Mutating a nanobody against a bacterial dinitrogenase iron-molybdenum cofactor biosynthesis domain-containing protein

Target sequence: MNKSPTSLISHISWGRMEVTNNGETYQFKDCKVWPGGAKEWDWRLTGTRHQPGIQPADIEEILAQGIEFIVLSRGMQLMLQTCPETEELLRQSGIEYYIGHTKLAVDLFNSLMKQGKKVGGIFHSTC

Starting nanobody (VHH), numbered sequentially along the chain: QVQLVESGGGLAKPGGSLRLSCVATGTIFSSSALGWYRQAPGKDRELVAEILILGFTYYADSVKGRFTISRDDAKNAVYLQMSDLKSEDTAVYYCNILRQGIPGSDLGLYEYWGQGTRVTVSS

All structures and binding outcomes here are computed predictions, with no experiment behind them.

1. In this model, I102->N in the binder's CDR3 appears to leave it worse at binding the target than the parent sequence, the best design so far. The isoleucine only grazes target R91 and Y97, and the mutant cannot be placed on the target with confidence. Asparagine is polar and about the same size, but such faint contacts do little to explain why the exchange matters. The starting design remains the parent.

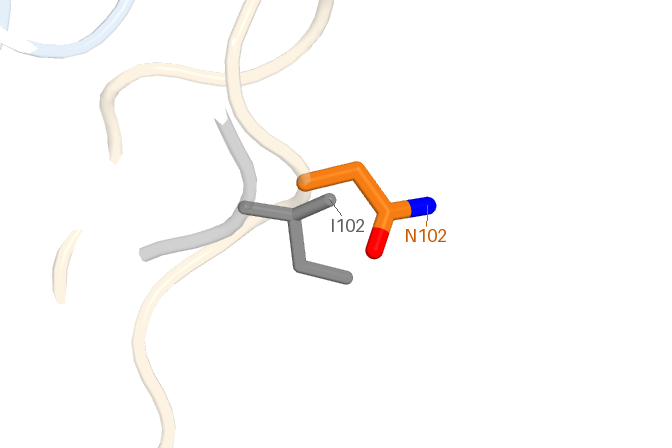
I102->N laid onto the parent's pose, with the old side chain in gray and the new one in orange; target residues, blue in the close-ups, are too distant to be drawn here. Each close-up shows one of several predicted models, with close polar atoms joined by dashes; the discussion ignores those that don't recur across predictions.

2. With the parent sequence as the baseline, L98->M lowers predicted affinity for the target. This CDR3 leucine brushes target R74 and I99, and with methionine no reliable pose emerges. Methionine is longer and more flexible but still nonpolar, so it may add mobility without offering the nearby arginine a good hydrogen-bond partner. The mutation is dropped.

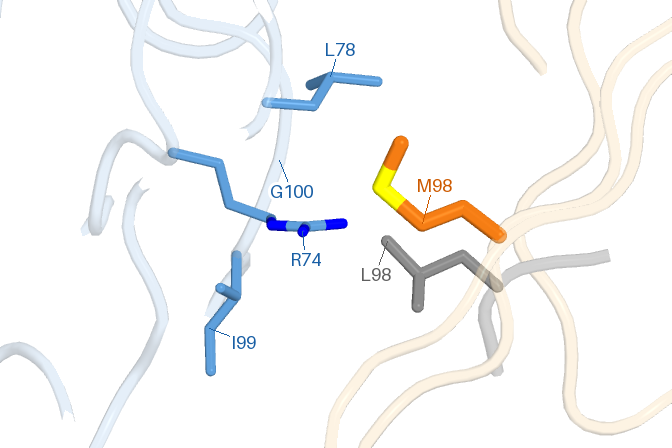
L98->M with target R74, L78, I99 and G100.

3. Against the parent sequence, A33->M + L52->W + Q100->M likely loses on binding. In the parent, A33 of CDR1 lies at the edge of target Y98, while L52 of CDR2 rests on target Y98 and L104. Q100 of CDR3 leans on the same tyrosine and hydrogen-bonds to the backbone of target I99. The mutant's placement is uncertain. Larger side chains could crowd the tyrosine, and methionine lacks glutamine's amide, but the effects cannot be separated. None is kept.

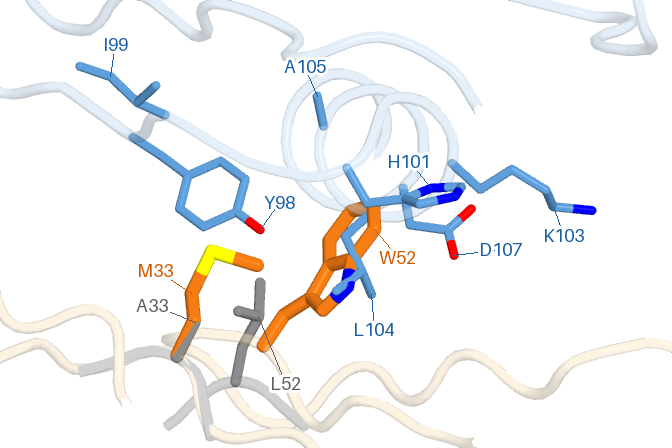
L52->W and A33->M laid onto the parent's pose, with target residues including Y98, I99, H101 and L104.

4. Note: I102->T is expected to weaken the complex with the target. Threonine keeps isoleucine's branching near the backbone but is shorter and carries a hydroxyl. Like the asparagine mutant, this one has no dependable pose. The starting design may be sensitive to polar side chains here, although the light touch of I102 on target R91 and Y97 supplies no clear mechanism. Isoleucine stays.

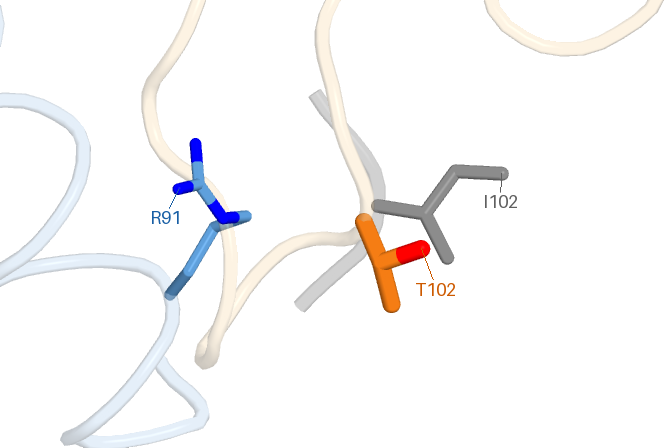
I102->T laid onto the parent's pose, with target R91.

5. Under L52->D, modelled binding to the target is worse. The parent's CDR2 leucine sits against Y98 on a target strand and L104 on a target helix, which together present a largely hydrophobic surface. The aspartate mutant does not dock convincingly. A plausible reason is that a carboxylate must give up water to occupy this spot, while offering little of leucine's nonpolar packing. The parent keeps L52.

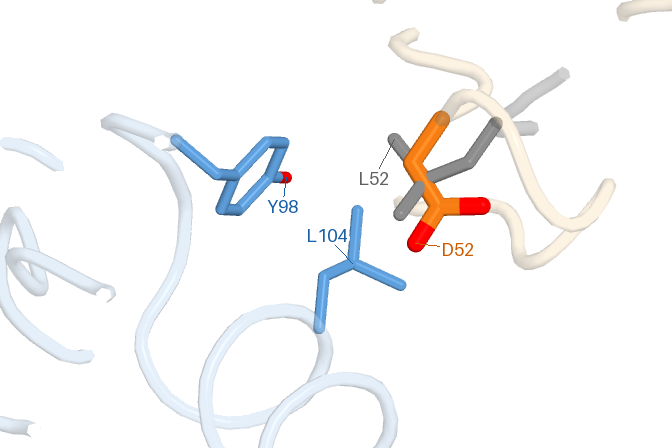
L52->D with target Y98 and L104.

6. In this model, G104->N + S105->R + L109->I, all in CDR3, appears to leave the binder worse at binding the target. The parent's G104 and S105 make backbone-mediated hydrogen bonds with target R91, and its L109 lies against target I99. No trustworthy pose is found for the mutant. The new arginine might repel target R91, asparagine might alter the loop's turn, or isoleucine might fit less well than leucine. With no way to tell these apart, the set is discarded.

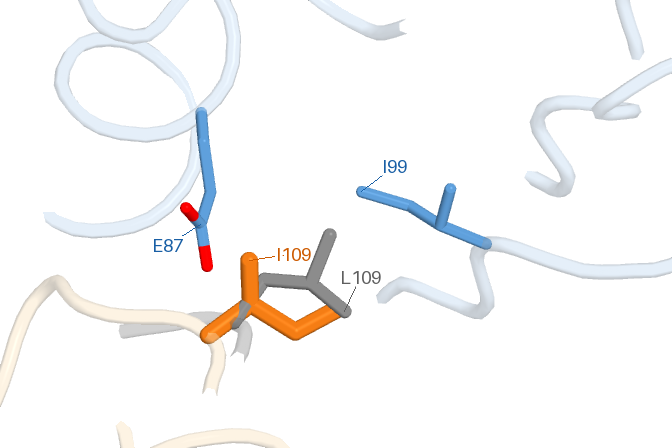
L109->I laid onto the parent's pose, with target E87 and I99.

7. Relative to the parent sequence, G108->D reduces computed affinity for the target. This CDR3 glycine just reaches E87 and R91 on a target helix, and the mutant's position on the target is unresolved. Aspartate could in principle pair with the arginine, but it also brings negative charge toward the glutamate and restricts a flexible backbone. Either cost might account for the result. Glycine is retained.

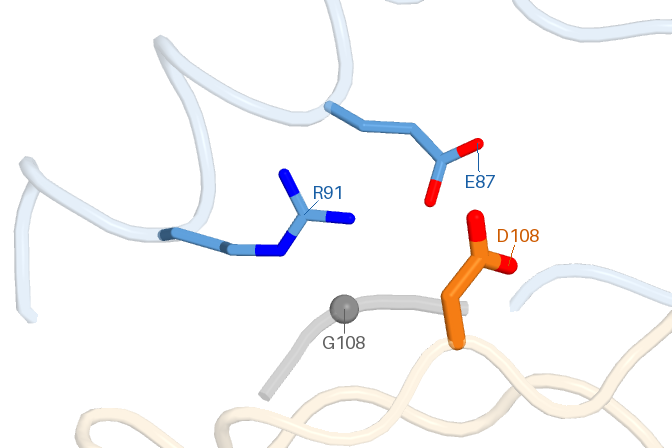
G108->D with target E87 and R91.

8. Against the parent sequence, L54->P + F56->Y + G101->S likely loses on binding. In the binder's CDR2, F56 lies along the target helix at D107, L108 and S111, and L54 skims target L108. In CDR3, G101 makes slight contact with target E87 and Y97. The mutant yields no convincing complex. Proline and the loss of glycine both constrain loops, and tyrosine adds a hydroxyl that needs room, but no single cause is established. The parent is unchanged.

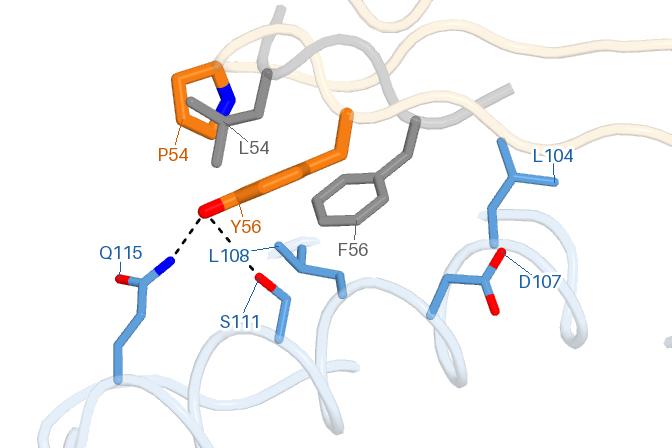
F56->Y and L54->P with target L104, D107, L108, S111 and Q115.

9. Note: P103->R is expected to strengthen the complex with the target greatly. The CDR3 proline rests on target G94, I95 and E96, whereas the arginine hydrogen-bonds to the backbone of target G94. The pose also shifts. Binder D44 gains a hydrogen bond to target Q77, binder E50 settles against target Y98, and binder Y58 meets target D107. The bonds from binder G104 and S105 to target R91 disappear. Arginine is a long hydrogen-bond donor well suited to an exposed backbone carbonyl, and removing proline frees the loop, so the gain may reflect the new seating as much as the new bond. This mutant becomes the parent sequence.

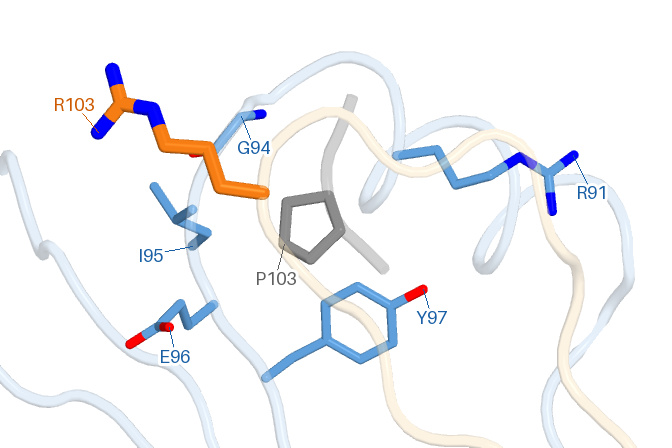
P103->R with target R91, G94, I95, E96 and Y97.

10. Under Q100->H, predicted binding to the target is much worse. In the new parent, this CDR3 glutamine only brushes target Y97 and Y98, yet the histidine mutant has no reliable pose. A rigid ring may be harder to accommodate beside the target strand than a flexible amide, though the contacts alone do not explain so large a loss. Q100 stays.

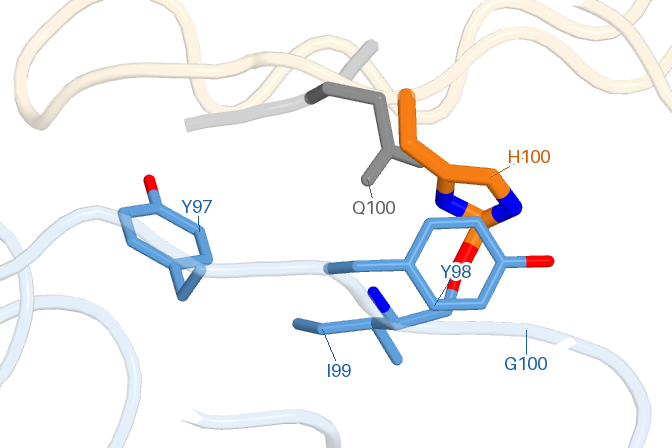
Q100->H with the target stretch Y97, Y98, I99 and G100.

11. In this model, E111->D appears to leave the binder far worse at binding the target. The CDR3 glutamate forms a salt bridge with target R74, and so does the aspartate, so a lost contact is not the explanation. Aspartate is one methylene shorter and may hold the bridge only at some cost to the surrounding geometry. Conserving a charge evidently need not conserve the predicted fit. Glutamate is kept.

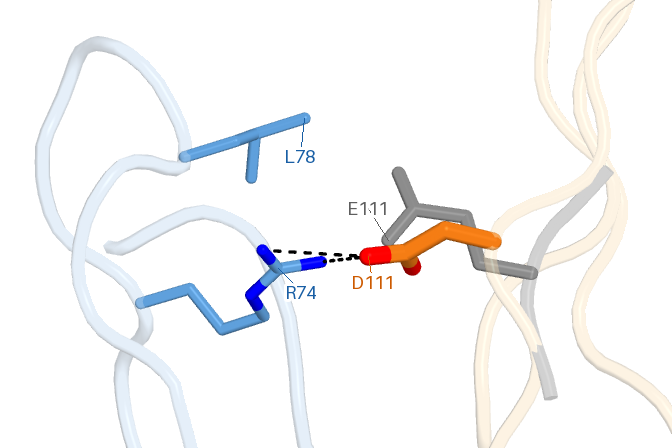
E111->D with target R74 and L78.

12. With the parent sequence as the baseline, D106->W sharply lowers predicted affinity for the target. The CDR3 aspartate is only marginally in contact with target R91, and the mutant cannot be positioned with any certainty. Tryptophan removes a negative charge near that arginine and brings a bulky ring toward a charged helix surface. Lost attraction and crowding are both possible causes. The mutation is rejected.

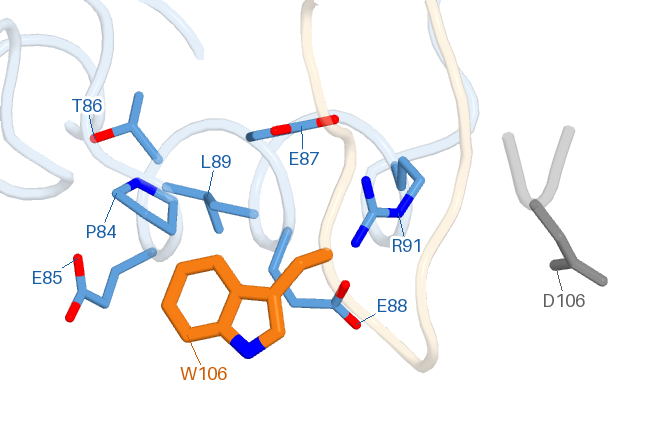
D106->W laid onto the parent's pose, with target residues including E87, E88 and R91.

13. Against the parent sequence, E50->A + F56->I + S105->Y likely loses on binding by a wide margin. In the parent's CDR2, E50 hydrogen-bonds to target Y98 and lies against both it and target L104, while F56 covers target L104, D107, L108 and S111. Binder S105 has no lasting contact. The mutant finds no secure pose. Alanine cannot make the side-chain hydrogen bond and isoleucine lacks a broad ring face, which makes these two the natural suspects, but the added tyrosine cannot be ruled out. None carries forward.

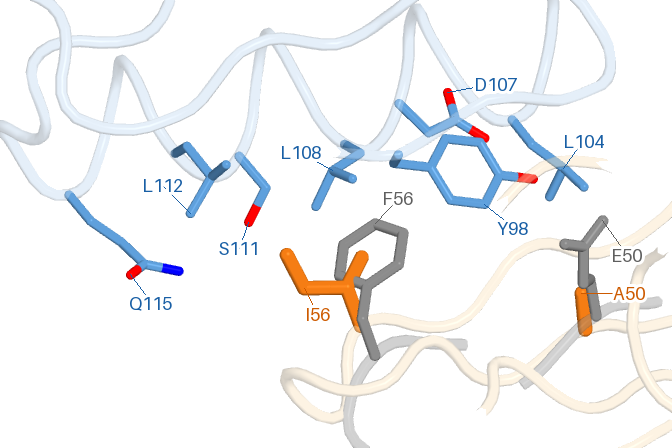
F56->I and E50->A with target residues including Y98, L104, D107, L108 and S111.

14. Note: L98->Q is expected to strengthen the complex with the target. In the parent, this CDR3 leucine only skims target I99 and G100. Glutamine instead hydrogen-bonds to target R74, the arginine already paired with binder E111, and binder L109 gains contact with target T82. The amide oxygen is a good acceptor for arginine, which leucine lacks and methionine, tried in the starting design, poorly supplies. That probably explains the preference. The new parent sequence carries P103->R + L98->Q.

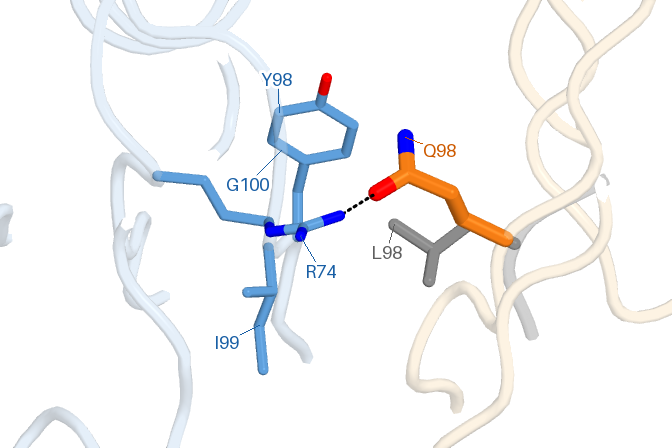
L98->Q with target R74, Y98, I99 and G100.

15. Under Y58->L + Q98->D + D106->E, computed binding to the target is far worse. The parent's Y58, in CDR2, spans target K103, L104 and D107. Its Q98 hydrogen-bonds to target R74, and its D106 lies at the fringe of target R91. The mutant's pose is unreliable. Leucine may cover less of the helix than tyrosine, and aspartate, despite a charge that complements arginine, may fall short of glutamine's reach. Since these arrive together with the longer acid at binder position 106, the loss cannot be assigned. The parent stands.

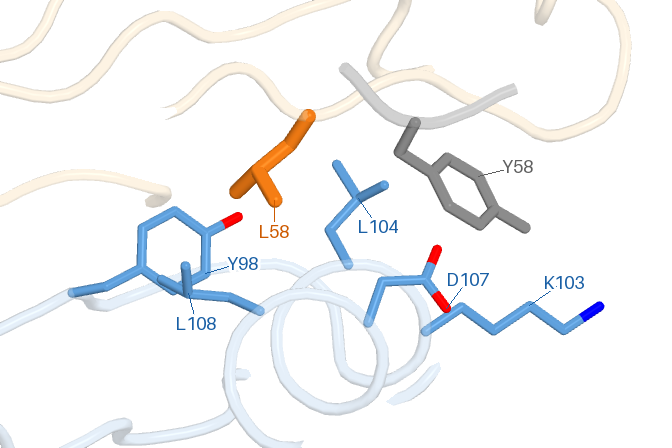
Y58->L with target Y98, K103, L104, D107 and L108.

16. In this model, L54->T + G104->T + S105->T appears to leave the binder better at binding the target. None of the three original residues holds a steady contact in the parent. T54 in CDR2 still has none, while T104 and T105 in CDR3 lightly touch target R91. These contacts hardly explain the gain. Threonine's branched side chain might steady the loops, but no one mutation can be credited. All three join the parent sequence.

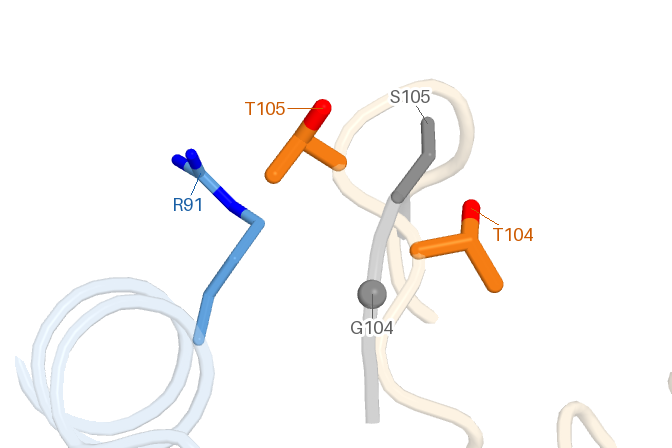
S105->T and G104->T with target R91.

17. Compared with the parent sequence, I102->G keeps predicted affinity for the target at about baseline. The CDR3 isoleucine has no persistent contact in this parent, and glycine just grazes target I95 and Y97. The side chain therefore seems dispensable here. The asparagine and threonine mutants were made before the pose shifted, so their losses may reflect either that earlier setting or their polarity. With no gain, I102 remains.

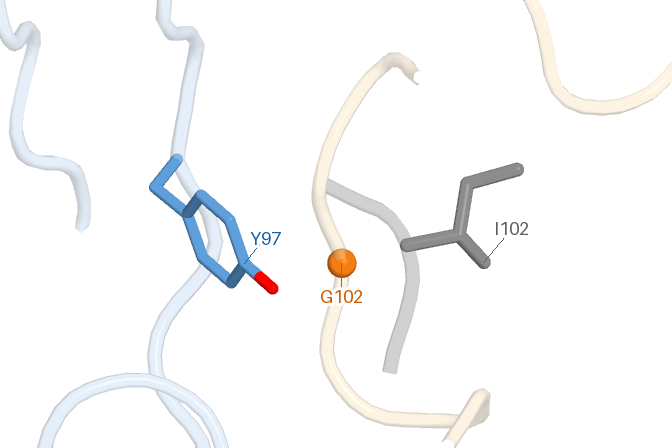
I102->G with target Y97.

18. Against the parent sequence, G55->D likely ties on binding. Neither glycine nor aspartate at this CDR2 position keeps a contact with the target. The added charge presumably stays in solvent, even though the neighboring binder F56 is part of the interface. The mutation is not adopted.

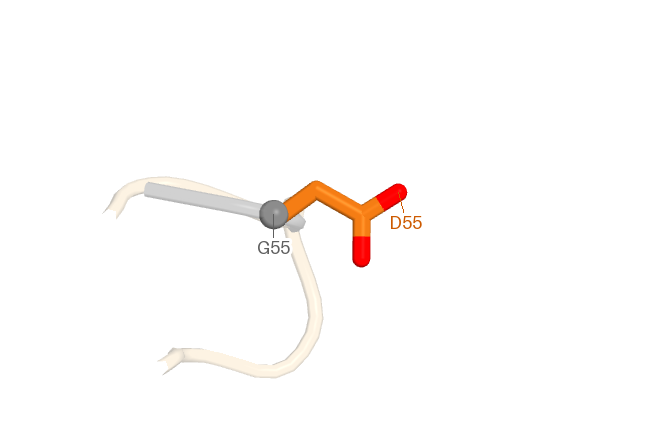
G55->D, with no target residue near enough to be drawn.

The best design is mutant 16, which carries L54->T + L98->Q + P103->R + G104->T + S105->T. It is predicted to bind far better than the starting design, with a confidently modelled interface.

Final sequence: QVQLVESGGGLAKPGGSLRLSCVATGTIFSSSALGWYRQAPGKDRELVAEILITGFTYYADSVKGRFTISRDDAKNAVYLQMSDLKSEDTAVYYCNIQRQGIRTTDLGLYEYWGQGTRVTVSS

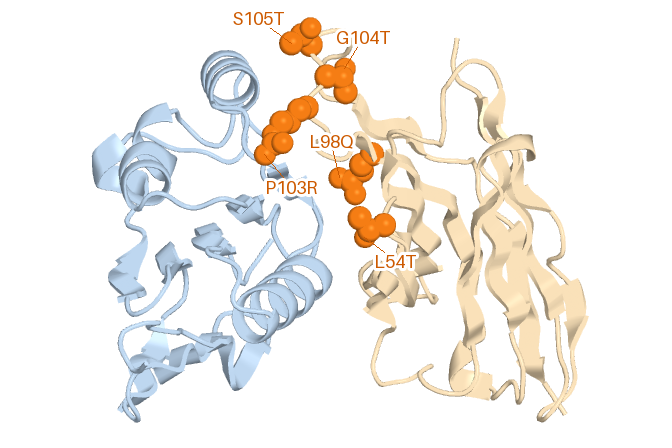
The whole final complex, with the target in pale blue, the binder in pale orange and the side chains that differ from the start as orange spheres.

On this target, the predictions favor hydrophobic and aromatic cover over Y98 and the helix running from K103 to S111. Binder L52 lies on target Y98, L104 and L108, binder F56 and Y58 spread along the helix, and binder E50 hydrogen-bonds to target Y98. The framework adds further cover, with binder Y37, L47 and W113 around target L78 and H101, and binder D44 and R45 at target Q77.

In CDR3, the predictions favor polar side chains with enough reach. Target R74 is best served by a glutamate at binder position 111 and a glutamine at 98. An arginine at binder position 103, bonding to the backbone of target G94, brings a large predicted gain by itself. Binder G101 bonds backbone to backbone with target Y97, and binder L109 nestles against target T82, E87 and I99. The threonines at binder positions 54, 104 and 105 are supported only as a group.

The predictions argue against aspartate at binder positions 52, 108 and 111, methionine at 98, histidine at 100 and tryptophan at 106. Asparagine and threonine at 102 are disfavored in the starting design, while glycine at 102 and aspartate at 55 are tolerated in the final one. Replacing F56 or Y58 calls for caution, although both were changed only in combinations. Even a lightly contacting CDR3 residue should not be assumed free to change, since several such mutations cost the model its confidence in the whole pose.